Client: How can a nanobody grip a site where exposed hydrocarbon lies among charged side chains and bare backbone? The target is a bacterial transcriptional regulator of the ArsR family.

Target sequence: MEFDSAISAFSALSQETRLQALRLLVKKGPGGLSAGALAEALGVSAPTMSFHLKELANAGLVLSRKTGRSVIYAADYAGVRALVDFLLADCCQGDPRLCGPYVIKEKQETAV

Starting nanobody: EVQLVESGGGLVQAGGSLRLSCVASGISIRELFLAWYRQPPGNERDWVATIYLDLTDYADSVKGRFTVSRDNAKNTLYLQMNSLEPEDTATYYCWDMRRNIWGQGTLVTVSS

Here is the predicted structure of the unmutated complex.
């Protein structure tokens, strides 16, 4: 992940509604939620929610799909992981006392 | 460059089974956020199923009858369709959600 992409992602998350929306979508799983369902859950208007979801999509944090007349949003799990990996890149020289369990992800991926 | 090619469509009797394939090239299918869609004659594309890693989700109309799976060695996504009904007649597409890349589709016709 490039530095400018990371800045865009953090900017997109630096707003209460967008952060809440992303957390709900991460919890929901790959099936996602409609903009309308998110708007209801978060107590905002559908146009406001659609604006926020577009900002999250432009930042690489959510994906959208059409199903009939509805647009369904899901977390872009690869995008979210890339942001976390950006923060922890070269972190702590692999010392878990500095970065906790996130340092071990790369070592676990090489274990077969 | 990512390319997706569907195959395995054909004519099948109601109650029958069919397995569709989606072969990816230019990238490993293992970490793709993939979906199956279908387009019934004269209608828009409808979402069928989504897969990310081992996490799957299905449209209510196909839940319990359709199963998505992945063969990483063959770089192939599968859609196993059981207990087919005439309403399942459509052109079936696989879709890379992150890159917005569609296959060309494969026609499934379910006769009553």
């Amino acid at each position: 992940m490039e530095f400018d992409s990371a800045i865009s992602a953090f900017s997109a998350l630096s707003q209460e509604t967008r952060l809440q929306a992303l957390r709900l979508l991460v919890k929901k799983g790959p099936g996602g939620l409609s903009a309308g369902a998110l708007a209801e859950a978060l107590g905002v208007s559908a146009p406001t929610m659609s604006f926020h979801l577009k900002e999250l999509a432009n930042a690489g944090l959510v994906l959208s799909r059409k199903t009939g007349r509805s647009v369904i949003y899901a977390a872009d799990y690869a995008g979210v992981r890339a942001l976390v990996d950006f923060l922890l890149a070269d972190c702590c020289q692999g010392d878990p006392r500095l970065c906790g369990p996130y340092v071990i992800k790369e070592k676990q991926e090489t274990a077969v | 460059e990512v390319q997706l090619v569907e195959s395995g469509g054909g004519l099948v009797q109601a109650g029958g089974s069919l397995r569709l394939s989606c072969v990816a090239s230019g990238i490993s299918i293992r970490e793709l956020f993939l979906a199956w869609y279908r387009q019934p004659p004269g209608n828009e594309r409808d979402w069928v199923a989504t897969i990310y890693l081992d996490l799957t989700d299905y449209a209510d109309s196909v839940k319990g009858r359709f199963t998505v799976s992945r063969d990483n060695a063959k770089n192939t996504l599968y859609l196993q369709m059981n207990s087919l009904e005439p309403e399942d007649t459509a052109t079936y597409y696989c879709w890379d959600m992150r890159r917005n890349i569609w296959g060309q589709g494969t026609l499934v016709t379910v006769s009553s």

Consultant: It has to cover the nonpolar patches while leaving polar groups a partner or access to water. All structures and binding effects here are computed, with no experiment to test them. Numbering is sequential along each chain, rather than by an antibody scheme.

Client: Where does the nanobody sit to begin with?

Consultant: Its CDR1 and CDR2 lie against the target's P30 loop and helical Y77, while CDR3 and the framework meet the strand bearing L63 and R65. This design is our first template, meaning the best so far, against which each mutant is compared.

Client: What does D57T/R98Y do to the binder?

Consultant: It ranks lower. In the template, CDR2's D57 touches the target's G31, while CDR3's R98 lies against L63 and A78 and forms a salt bridge with D76. Tyrosine cannot supply that charge, but the mutant has no reliable pose and either mutation could be responsible.

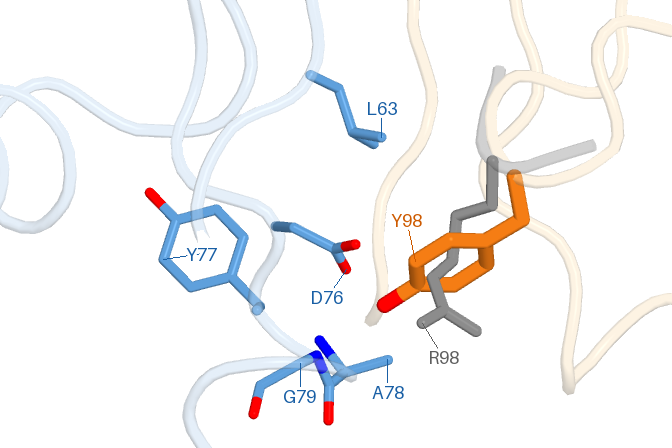
R98Y overlaid on the template's pose near the target's L63, D76 and A78, with the old side chain gray, the new one orange and target residues blue. Here and below, any dashes link polar atoms that lie close in one sampled model; only those that persist from model to model count as bonds in the text.

Client: And T50K/Y52K in CDR2?

Consultant: This pair also ranks lower, with no dependable placement. Both original residues rest on the target's P30, and Y52 also meets Y77. Charged lysines probably make poor covers for those rings.

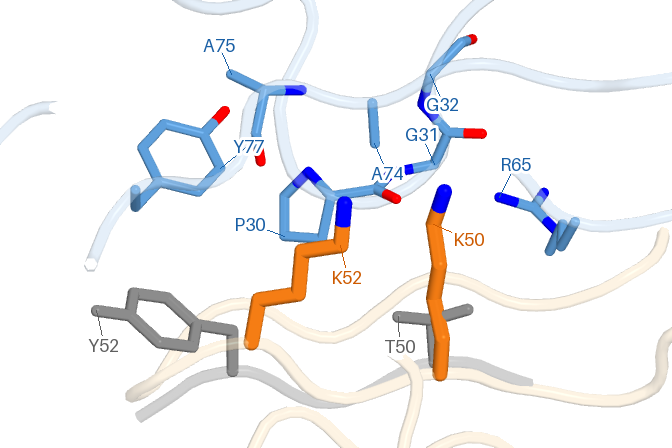
T50K and Y52K overlaid on the template's pose near the target's P30 and Y77.

Client: How about E31D/N100K?

Consultant: The rank is essentially unchanged, so the template stays. Neither position, in CDR1 and CDR3 respectively, holds a steady target contact before or after.

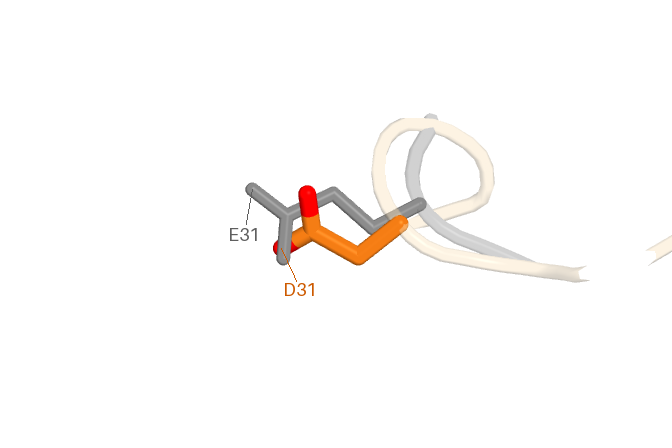
E31D, with no target residue close enough to draw.

Client: What of T56A on its own?

Consultant: It ranks higher and becomes the template. Neither threonine nor alanine at this CDR2 position steadily touches the target. Elsewhere, the binder's F33 gains contact with the target's A74, and framework Y37 stops packing against R65. The benefit may be indirect, perhaps through loop shape.

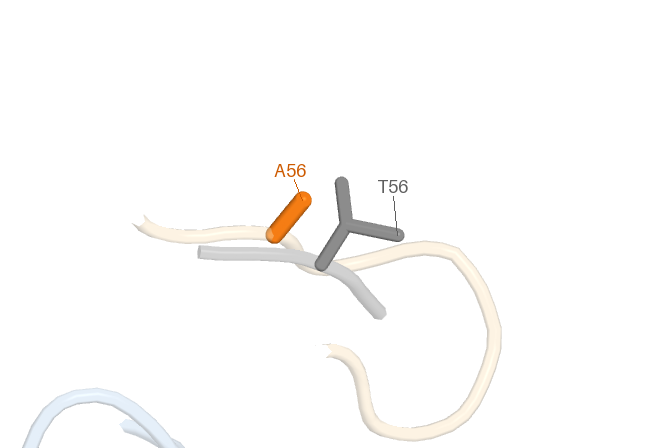
T56A, with no target residue near enough to show.

Client: Next, F33M/Y52I?

Consultant: That mutant ranks far lower, and its position on the target is uncertain. CDR1's F33 normally spans the target's P30, L63, A74 and Y77, with the binder's Y52 sharing P30 and Y77. Both replacements are hydrophobic, which suggests that flat ring shape matters at one position or both.

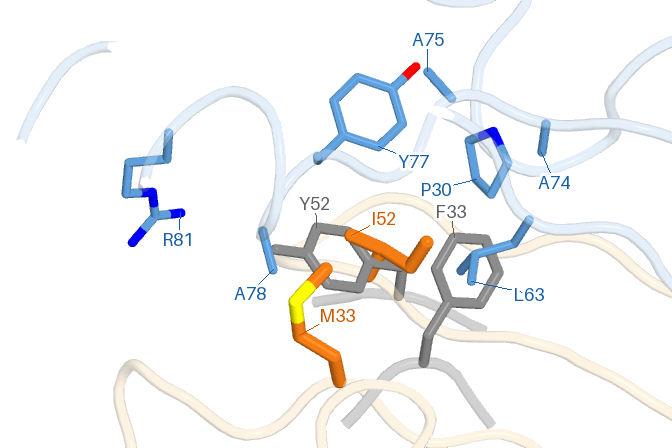
F33M and Y52I beside the target's P30, L63, A74 and Y77.

Client: What happens with F33S/L55K?

Consultant: It ranks much lower, without a trustworthy pose. Serine is too small to cover the patch under the binder's F33, and lysine brings charge where CDR2's L55 meets the target's P30. Either could weaken the predicted binding.

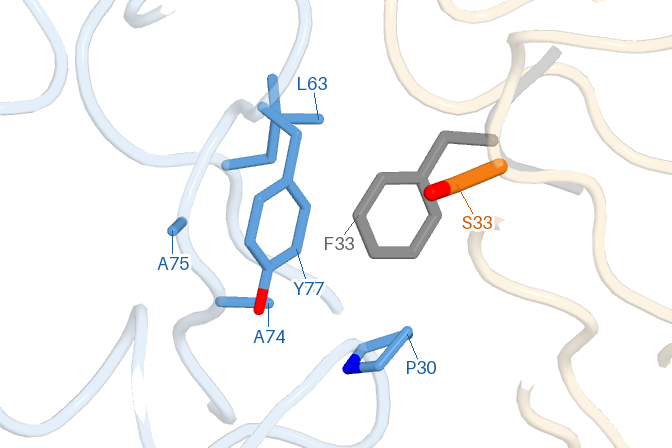
F33S overlaid on the template's pose near the target's P30, L63, A74 and Y77.

Client: And L53G/A56T in CDR2?

Consultant: Far lower in rank, and no pose is convincing. Neither template residue has a steady target contact, so direct contacts don't explain it. The pair undoes the favorable alanine and adds a flexible glycine, which might unsettle the loop.

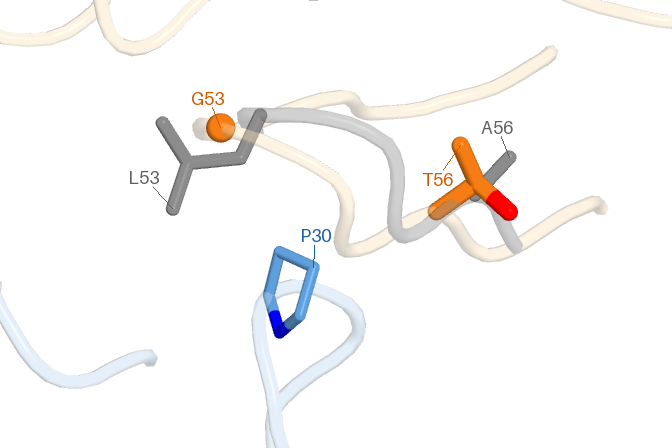
L53G and A56T near the target's P30.

Client: How does S28H/D57S fare?

Consultant: It ranks about level, and we keep the template. CDR1 position 28 makes no lasting contact either way, and S57 only grazes the target's G31, where aspartate rested. The binder's F33 also loses the target's Y77, and T50 loses P30, so those particular contacts seem dispensable here.

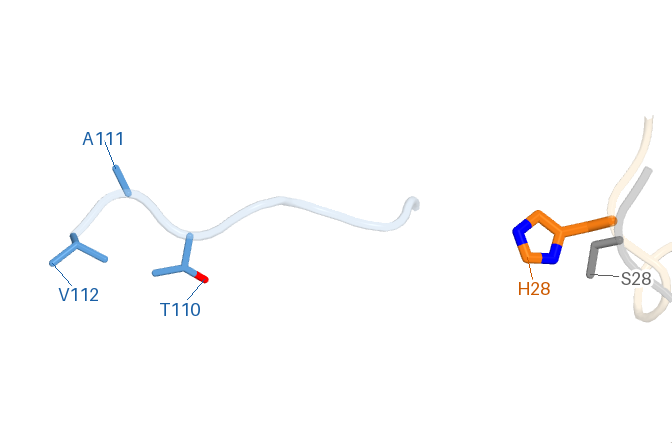
S28H near the target's T110, A111 and V112.

Client: Then S28F/R98Q?

Consultant: The mutant ranks lower and has no well-defined pose. The binder's S28 had no steady contact to lose, whereas neutral glutamine cannot reproduce R98's salt bridge to the target's D76. That is a plausible cause, though the new phenylalanine may contribute.

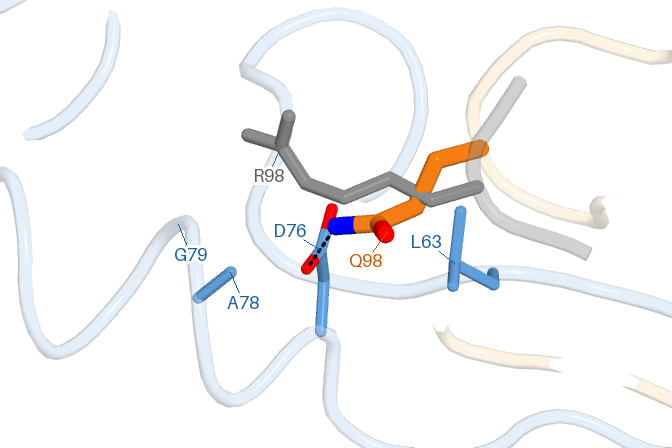
R98Q beside the target's L63, D76 and A78.

Client: What about I27V/R98W?

Consultant: This one ranks far lower, again without reliable placement. CDR1's I27 makes no steady target contact. Tryptophan at 98 offers bulk for the target's L63 and A78 but no charge for D76. Every arginine replacement so far fares poorly, although each comes with another mutation.

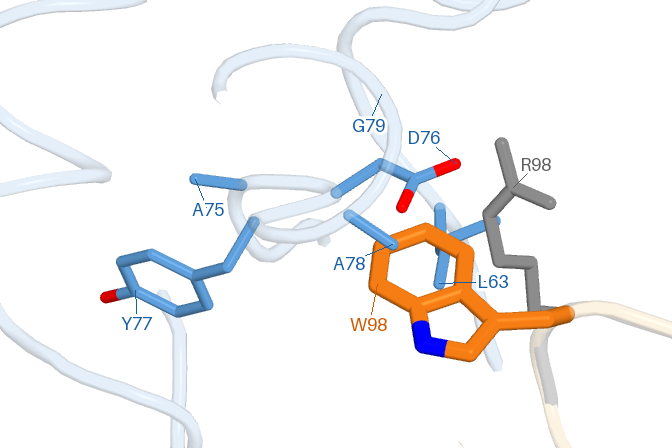
R98W overlaid on the template's pose near the target's L63, D76 and A78.

Client: And L53E alone?

Consultant: Its rank hardly moves, so it isn't carried forward. Leucine has no steady partner, while glutamate forms a salt bridge with the target's R81. The cost of taking those charges out of water may cancel the attraction.

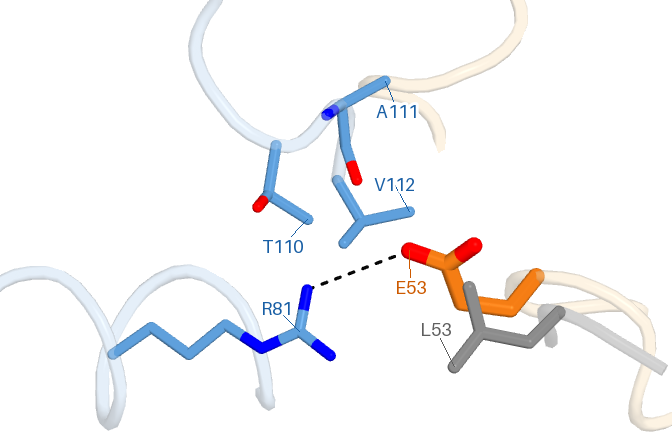
L53E with the target's R81 and T110 to V112.

Client: Where does S28F/Y52F land?

Consultant: It ranks lower, with an uncertain pose. Phenylalanine keeps the ring that the binder's Y52 sets against the target's P30 and Y77, but drops the hydroxyl. That group might matter, yet S28F appears in an earlier lower-ranking mutant too and could be the cause.

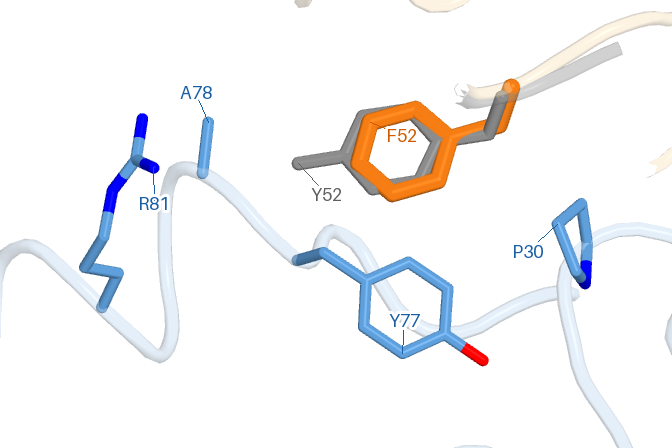
Y52F beside the target's P30 and Y77.

Client: What comes of L55V/N100K?

Consultant: It ranks higher, giving us a new template. Valine keeps leucine's contact with the target's P30, and K100 donates a hydrogen bond to the backbone of S64, where asparagine had no steady partner. The binder's D57 gains a hydrogen bond to the target's G31 backbone, W47 reaches G31, and Y37 packs against R65 again. Meanwhile, the binder's F33 leaves the target's A74, and R98 stops packing against D76 and A78. N100K changed little alongside E31D, so the benefit may depend on valine or the earlier T56A.

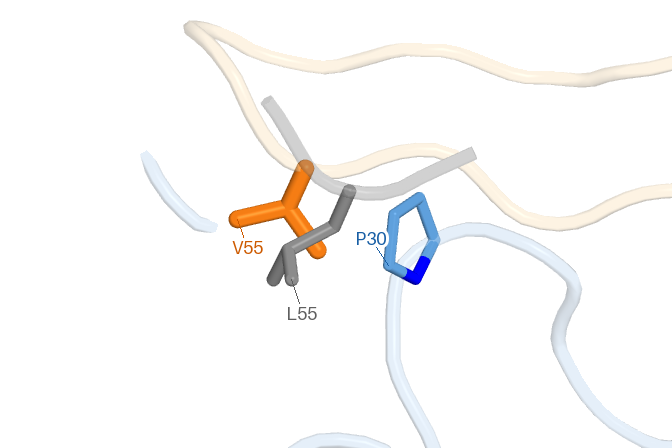
L55V next to the target's P30.

Client: How about W95Q in CDR3?

Consultant: The rank falls far lower. Tryptophan lies against the target's R65, an arrangement that suits a ring and an arginine, while glutamine finds no steady contact. The binder's Y37 and D57 lose their hydrogen bonds to the target's K66 and G31 backbones. New packing of the binder's W47 and R98 against T67 and D76, respectively, apparently fails to compensate.

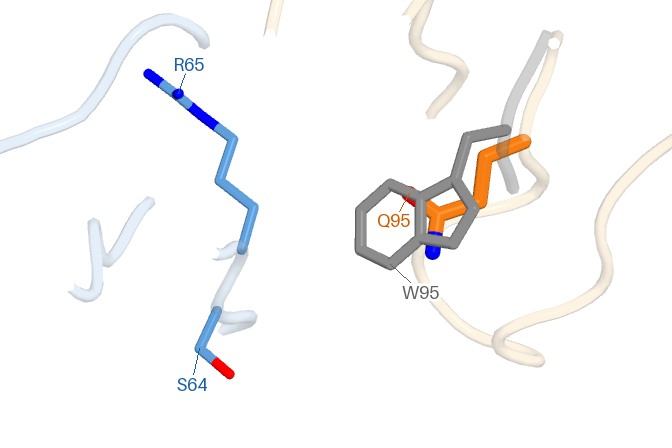
W95Q near the target's S64 and R65.

Client: And I29V/W95F?

Consultant: This mutant ranks higher and takes over as the template. CDR1 position 29 has no steady contact before or after, and phenylalanine gives up the packing against the target's R65. Losing that contact therefore cannot by itself explain the glutamine result. An aromatic ring at 95 may support the binder's own surface, but the contacts don't explain this gain, and I29V may share the credit.

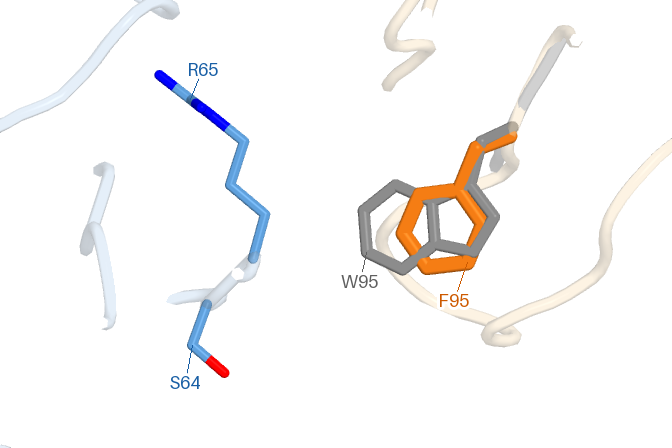
W95F near the target's S64 and R65.

Client: What does Y52N/D57F give?

Consultant: A far lower rank, with no credible pose. Asparagine removes the ring covering the target's P30 and Y77. In this template, the binder's D57 forms a salt bridge with the target's K28 besides its hydrogen bond to G31, and a phenylalanine side chain can provide neither.

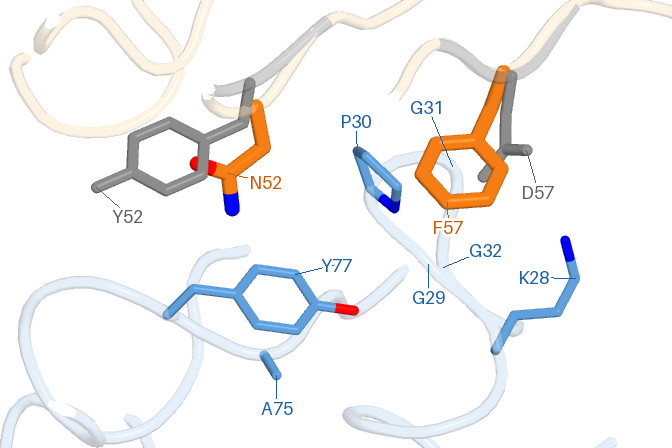
Y52N and D57F overlaid on the template's pose near the target's K28, P30, G31 and Y77.

Client: And D57E by itself?

Consultant: It too ranks far lower and cannot be placed reliably. Glutamate keeps the charge but adds a methylene, so aspartate's exact reach to the target's K28 and G31 probably matters. Serine was tolerated in an earlier template, before those polar links appeared.

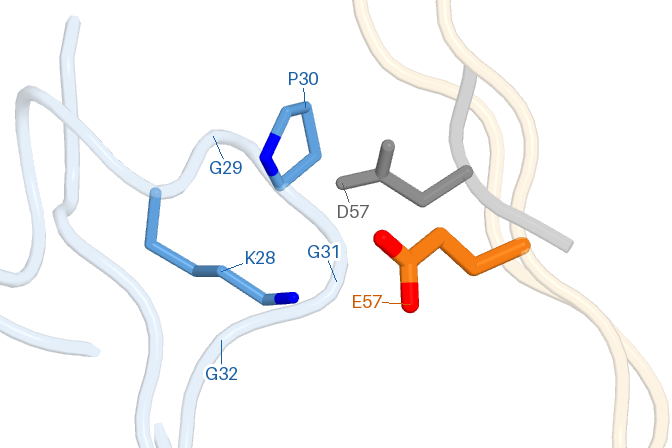
D57E beside the target's loop from K28 to G32.

Client: How does R30V/M97Y compare?

Consultant: It ranks much lower, and the binder adopts a different pose. CDR1 position 30 has no steady contact in either form. CDR3's M97 lies across the target's L63 and R65, while tyrosine keeps only R65. A flexible chain may fit there better than a rigid ring, though R30V could also contribute.

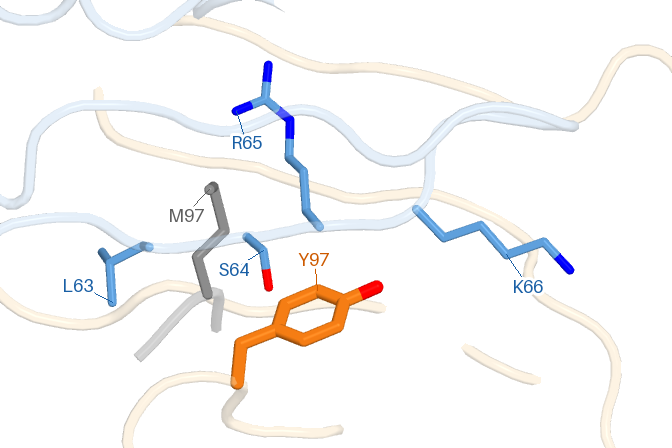
M97Y beside the target's strand from L63 to K66.

Client: And F95W/K100N?

Consultant: Restoring those starting residues ranks far lower. Tryptophan regains the target's R65, but asparagine loses the hydrogen bond to S64. The binder's D57 loses its polar links to the target's K28 and G31, W47 shifts from G31 to T67, and R98 again packs against D76 and A78. The polar network seems worth more than the recovered packing, though the two mutations cannot be separated.

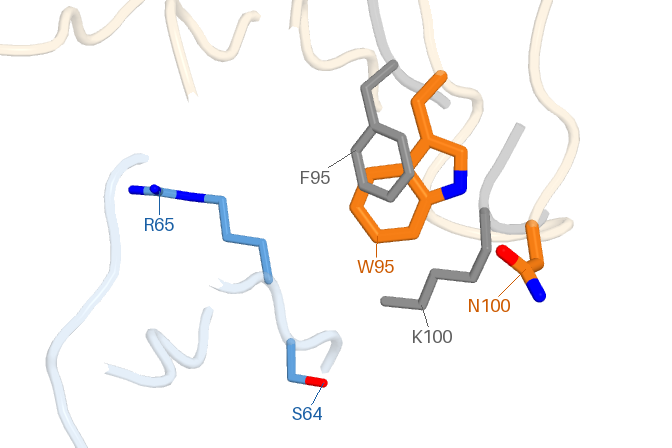
F95W and K100N near the target's S64 and R65.

Client: Which design is best overall?

Consultant: The one carrying I29V/L55V/T56A/W95F/N100K. It ranks far higher than the start, with moderate confidence in its predicted interface.

Final nanobody: EVQLVESGGGLVQAGGSLRLSCVASGISVRELFLAWYRQPPGNERDWVATIYLDVADYADSVKGRFTVSRDNAKNTLYLQMNSLEPEDTATYYCFDMRRKIWGQGTLVTVSS

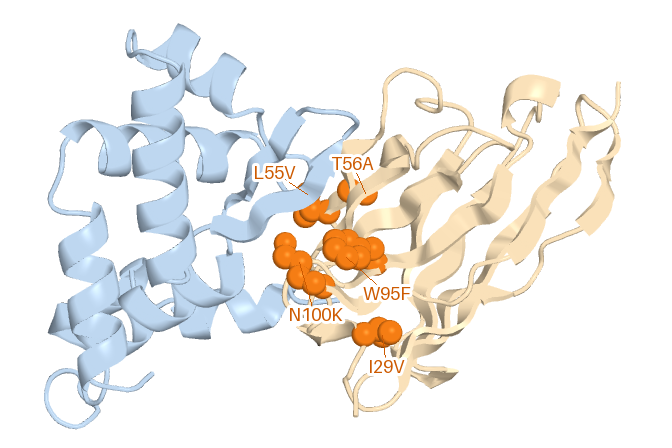
The final complex, with the target pale blue, the binder pale orange and side chains that differ from the start as orange spheres.

Client: So what does this target want from a binder?

Consultant: The predictions favor aromatic binder residues at 33 and 52 over the target's P30 and Y77, with F33 extending to L63 and A74. The binder's T50 and V55 complete the cover of P30, and flexible M97 spans the target's L63 and R65. From the framework, W47 meets the target's G31 and R65, and Y37 hydrogen bonds to the K66 backbone.

Around that packing, they favor the binder's short, acidic D57 for the target's K28 and G31, positive R98 for D76, and K100 for the S64 backbone. Alanine at binder position 56 and an aromatic at 95 are favored even without steady target contact.

They discourage glutamate at binder position 57 and glutamine at 95. Less certainly, because the mutations come in pairs, they discourage lysines over the target's P30, losing the rings at binder positions 33 and 52, a bulky ring at 97, and removing the charge at 98.